The target is a DUF2333 family protein from Natrialbaceae.

Target sequence: MHPREFPADRRTNVRDQLERVERRLGQLEQTLAAVASENGRVRVAGPCTRCERSLLLARGDTLYCPCCEYRRSL

Starting minibinder sequence: SEEEEEKIEEIISKYEEKLAEFLEALENGDMEEAKEKVEEMLEELEGASSSEVFRRLYERARALASLFEEIIRRA

Predicted starting complex, target first:
């Protein structure tokens, strides 16, 4: 028995896709704004799993989130 | 309309793909690849300018690309 595809399912998929796109844009906006504000070299790392608002940054021996209190020594 | 929704879905899927590639390039530290992907992302959105949703997304992506280029030039 195959499940039926409904118009509401397509509209829900578009909404979910748009929400993902907007979330990733927001992450990038926060991250690149933080990189631009830093005076000095930072590297971009993977997403902050604690807040999910930005990517993590690495400066010297510290990995940190520019949006929340997450930090750790490298 | 259904036709309009199908077109929006296709464009969002292409945009999401390019955005994911940009993020991956940033995580890998590949700034030349990241620059290429943000430029491709803008080209995809520019072609979809007839929708208000994509116009707003395009304006955000364009500002993001300008900020990224400034960061690269400083590095």

All structures and outcomes here are computed, so every shift in binding is a prediction rather than a measurement.

## Candidate 1

Problem: With the starting binder as the reference, how does I12->L/E16->Y/L64->Y fare?

Solution: It is far inferior by the score. In the reference, I12 meets target Q17 and L18, E16 pairs with target R20, and L64 lies against target L28, E29 and L32. The candidate cannot be placed reliably, and no single change can be blamed.

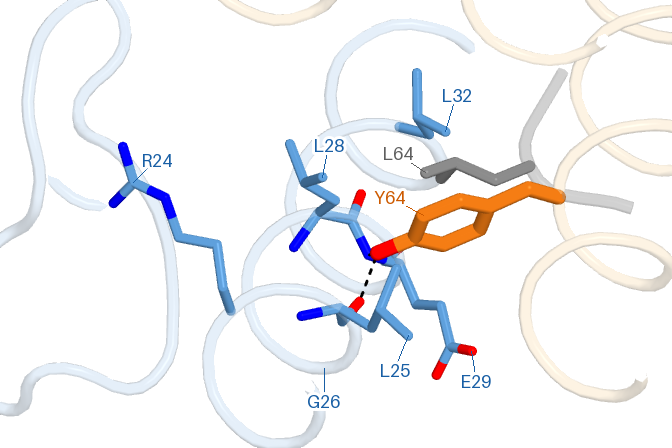
L64->Y near target L28, E29 and L32, with the old side chain gray, the new one orange and target residues blue. Dashes in these pictures mark polar contacts in a single prediction; some don't hold up in repeat predictions, and the text doesn't count them.

## Candidate 2

Problem: What does E9->A/L19->H/L57->R do?

Solution: The result is far inferior by the score, with no dependable binding position. Originally, E9 pairs with target R10, L19 nestles among target V21, R24, L25 and L28, and L57 skirts that patch. Polar groups may suit this greasy surface poorly, but the changes are not separated.

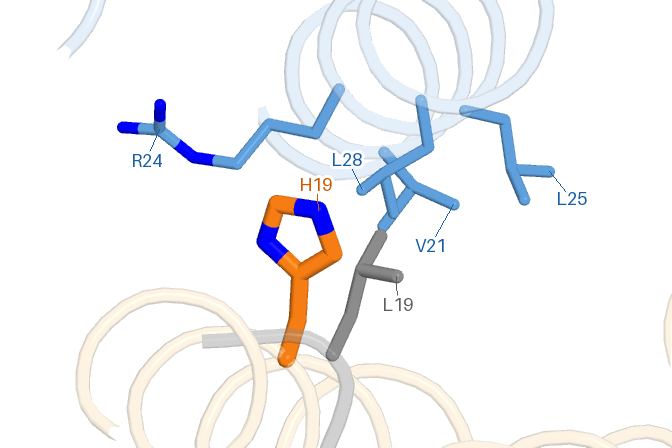
L19->H, overlaid on the earlier pose, with target V21, R24, L25 and L28.

## Candidate 3

Problem: How does I71->G, in binder helix 3, compare?

Solution: It is inferior by the score. Isoleucine covers target L32, V35 and A36, whereas glycine only grazes target G40. Lost hydrophobic packing probably outweighs a new salt bridge from binder R56 to target E22.

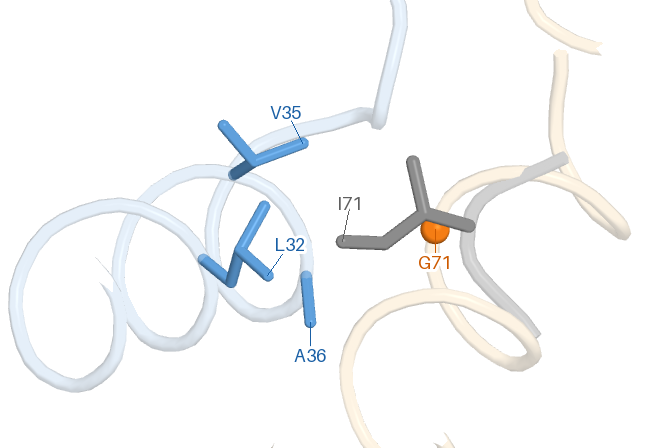
I71->G beside target L32, V35 and A36.

## Candidate 4

Problem: What follows from E9->N in binder helix 1?

Solution: By the score, it is inferior. Glutamate forms a salt bridge with target R10 and rests on target V14. The shorter, neutral asparagine keeps neither contact, which likely explains the decline.

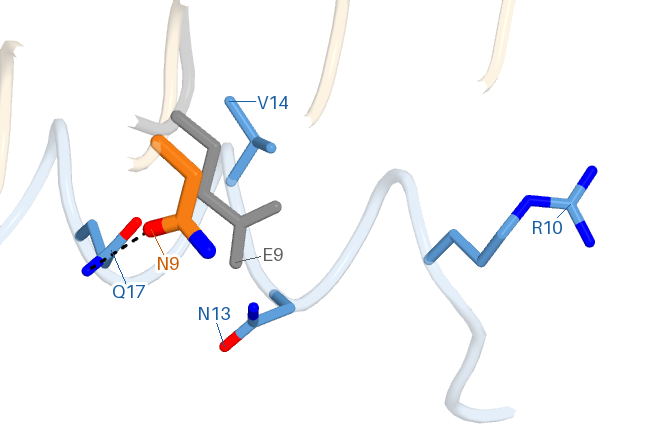
E9->N with target R10, N13, V14 and Q17.

## Candidate 5

Problem: Does I12->S, one turn along, matter?

Solution: The two designs are about level by the score, so the reference stays. Serine gives up packing against target Q17 and L18. New contacts, including binder F54 on target L18, may compensate.

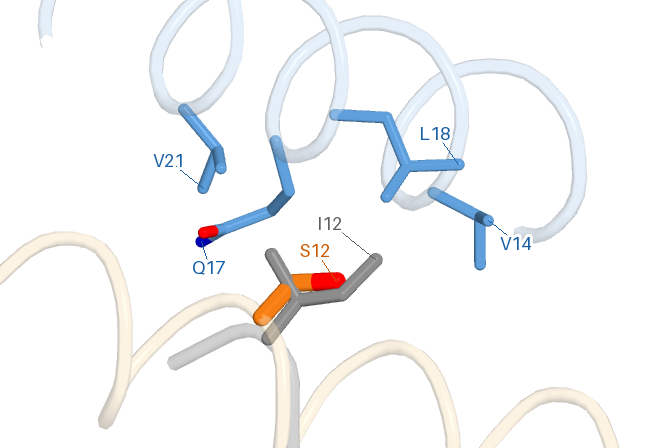
I12->S near target V14, Q17, L18 and V21.

## Candidate 6

Problem: What is the effect of E16->W in binder helix 1?

Solution: This candidate is inferior by the score. Tryptophan trades the salt bridge to target R20 for packing along target R20, V21 and R24. Binder S13 and F68 also lose contacts, suggesting that the bulky ring disturbs the fit.

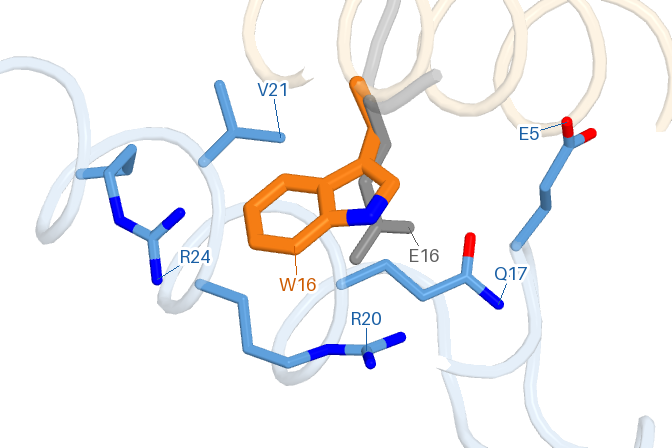
E16->W with target Q17, R20, V21 and R24.

## Candidate 7

Problem: How does the binder respond to L19->Y in helix 1?

Solution: It becomes far inferior by the score. Leucine fits among target V21, R24, L25 and L28, while tyrosine yields no trustworthy pose. Its larger, polar-tipped ring may not fit there.

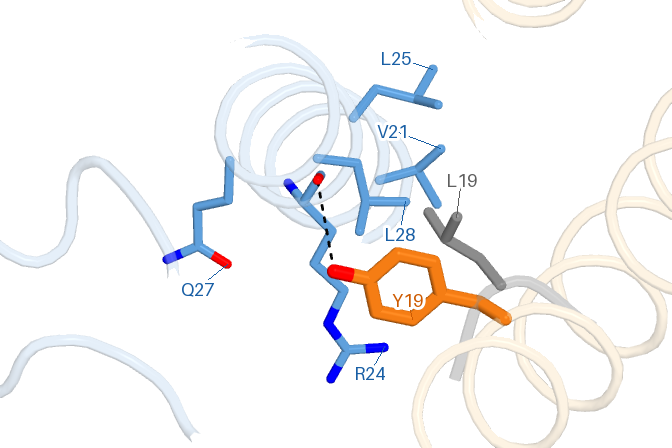
L19->Y among target V21, R24, L25 and L28.

## Candidate 8

Problem: Where does L26->M, late in binder helix 1, rank?

Solution: It ranks as far inferior by the score, and its placement is uncertain. Leucine only brushes target L28 and V44, so the contacts do not explain so large a drop.

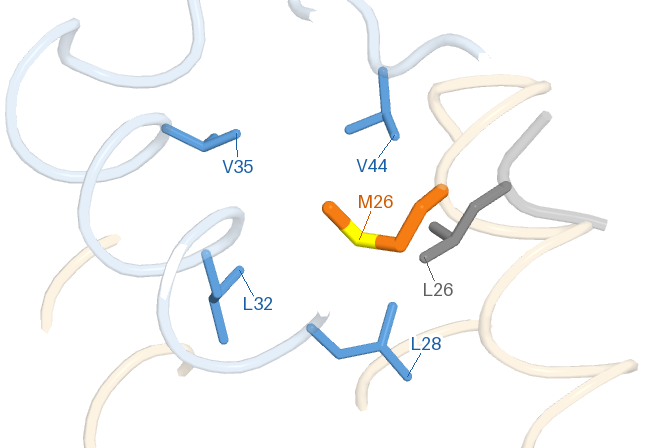
L26->M near target L28, L32, V35 and V44.

## Candidate 9

Problem: What comes of the charge reversal E70->R in binder helix 3?

Solution: It is superior by the score and becomes the reference. Neither side chain touches the target consistently, leaving the gain unexplained by contacts.

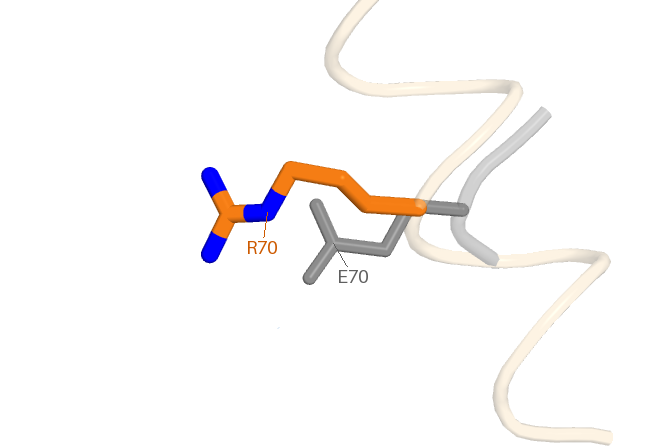
E70->R, with no target residue close enough to draw.

## Candidate 10

Problem: How does E5->L/E69->K/A75->E compare?

Solution: The combination is superior by the score, and all three changes carry forward. In helix 1, leucine loses the salt bridge to target R11 but lies against target R10 and R11. Binder E2 gains a salt bridge to target R10, while positions 69 and 75 make no lasting contact before or after. No change can be credited alone.

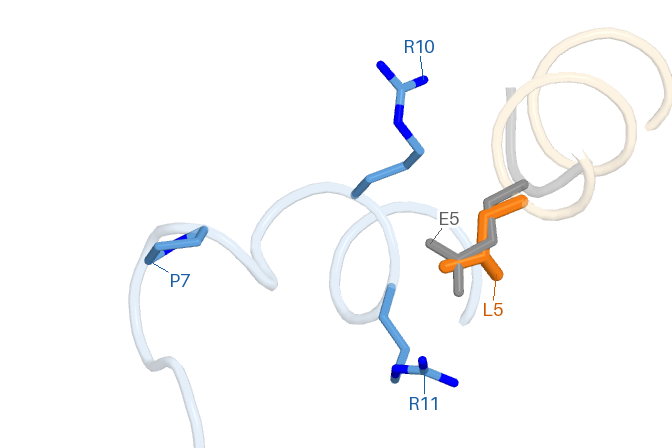
E5->L beside target P7, R10 and R11.

## Candidate 11

Problem: What happens with Y15->I in binder helix 1?

Solution: Superior by the score, this becomes the reference. Tyrosine leans on target V21 and L25, whereas isoleucine scarcely reaches V21. Binder E2 gains packing against target R10, but the contacts offer no clear explanation.

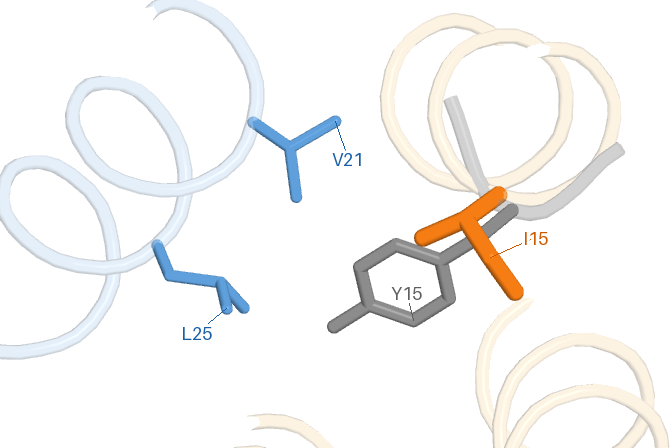
Y15->I with target V21 and L25.

## Candidate 12

Problem: How does L67->Y, in binder helix 3, fare?

Solution: By the score, it is far inferior. Tyrosine keeps the contact with target L32 and adds A33, but binder R74 loses its hydrogen bonds to the backbone of target V35 and A36. The ring may push this end of the helix out of position.

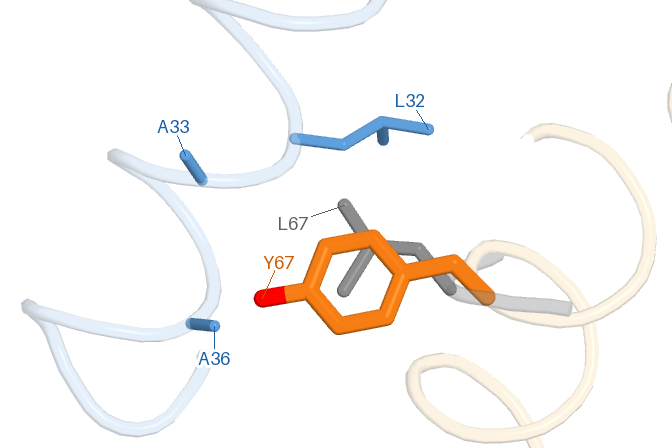
L67->Y beside target L32, A33 and A36.

## Candidate 13

Problem: What does L19->I do in binder helix 1?

Solution: It leaves the design far inferior by the score. Isoleucine still meets target R24 and L25 but loses V21. Since it is as large and greasy as leucine, shape appears to matter here.

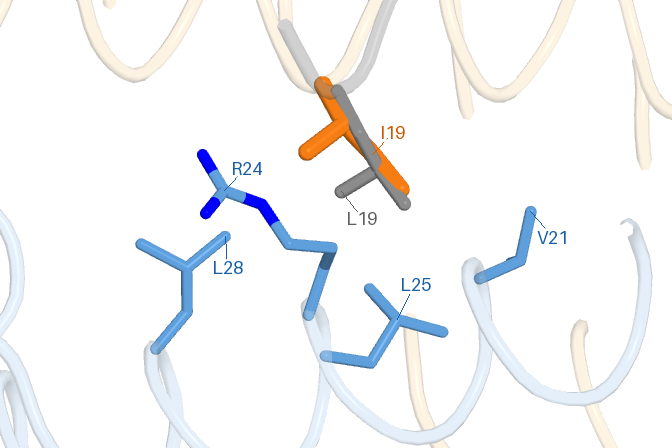
L19->I among target V21, R24, L25 and L28.

## Candidate 14

Problem: Where does E16->L leave the binder?

Solution: It is roughly equivalent by the score and is not kept. Leucine replaces the salt bridge to target R20 with packing across target Q17, R20 and V21. The charge therefore seems dispensable, pointing to bulk as tryptophan's likely problem.

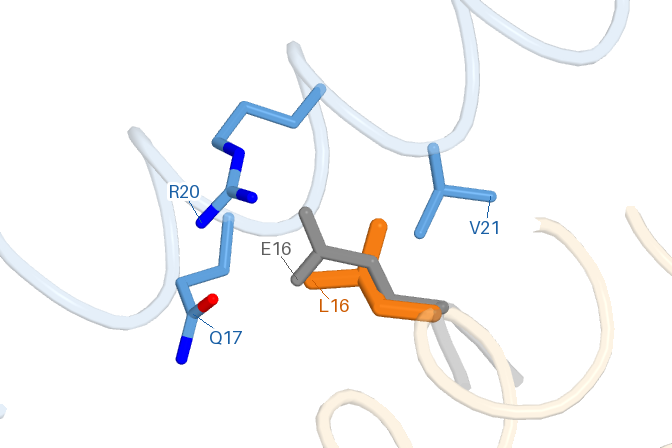
E16->L with target Q17, R20 and V21.

## Candidate 15

Problem: What results from L23->Q in binder helix 1?

Solution: The candidate is superior by the score and takes over as the reference. Glutamine preserves packing against target L28 and L55, and hydrogen-bonds to target R24, which leucine simply rested on. Binder F22 also gains contact with target L32. An amide plausibly suits this partly polar spot.

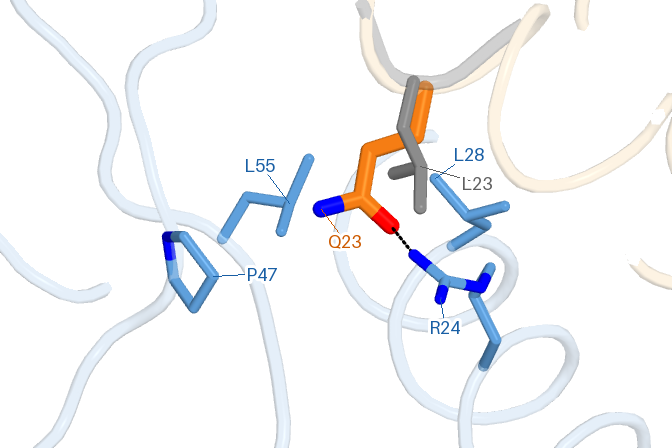
L23->Q near target R24, L28, P47 and L55.

## Candidate 16

Problem: What does the reversion L5->E do?

Solution: It about ties by the score, so L5 stays. Glutamate keeps contact with target R10 and restores the salt bridge to target R11. The tie suggests that candidate 10 owed its gain to one or both of its other changes.

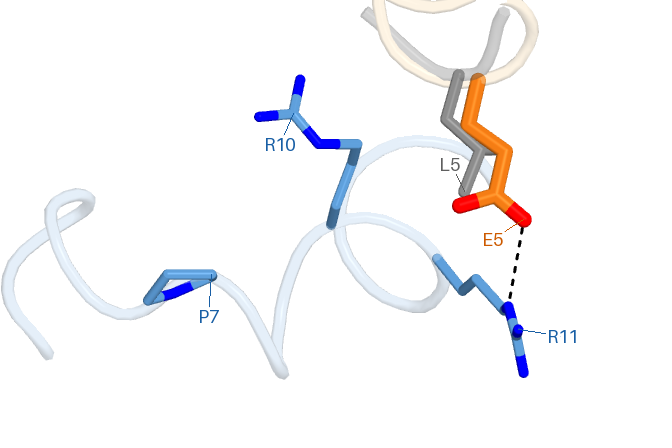
L5->E beside target P7, R10 and R11.

## Candidate 17

Problem: How does R74->Q, at the end of binder helix 3, compare?

Solution: It proves inferior by the score. Arginine hydrogen-bonds to the backbone of target V35 and A36, while glutamine holds no stable contact, probably because it lacks the reach.

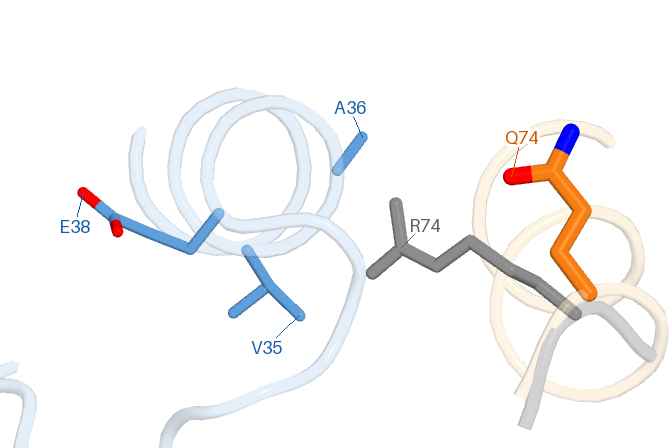
R74->Q with target V35, A36 and E38.

## What the predictions favor

The best design is candidate 15, far superior to the start by the score, with a confidently predicted interface. It carries E5->L/Y15->I/L23->Q/E69->K/E70->R/A75->E.

Final sequence: SEEELEKIEEIISKIEEKLAEFQEALENGDMEEAKEKVEEMLEELEGASSSEVFRRLYERARALASLFKRIIRRE

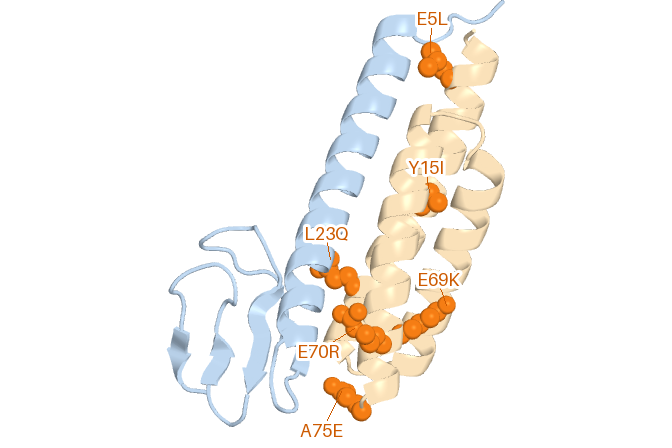
The final complex, with the target pale blue, the binder pale orange and side chains that differ from the start as orange spheres.

The predictions favor a binder that covers the target's hydrophobic helical stripe, from V14 to A36, with mostly aliphatic side chains. Binder L19 sits against target V21, L25 and L28, while binder L64, L67 and I71, joined by F22 and F68, surround target L32. Leucine is also preferred over methionine at binder position 26.

Around this core, they favor polar partners: glutamate at 9 for target R10, glutamine at 23 for target R24, and arginine at 74 for the target backbone at V35 and A36. In the final model, binder E75 also pairs with target R41. Binder positions 5, 12 and 16 allow some variation, and position 15 does better with isoleucine than tyrosine.

The predictions argue against replacing binder L19, even with its isomer, against large aromatic rings at 16 or 67, against glycine at 71, and against shorter, neutral side chains at 9 or 74.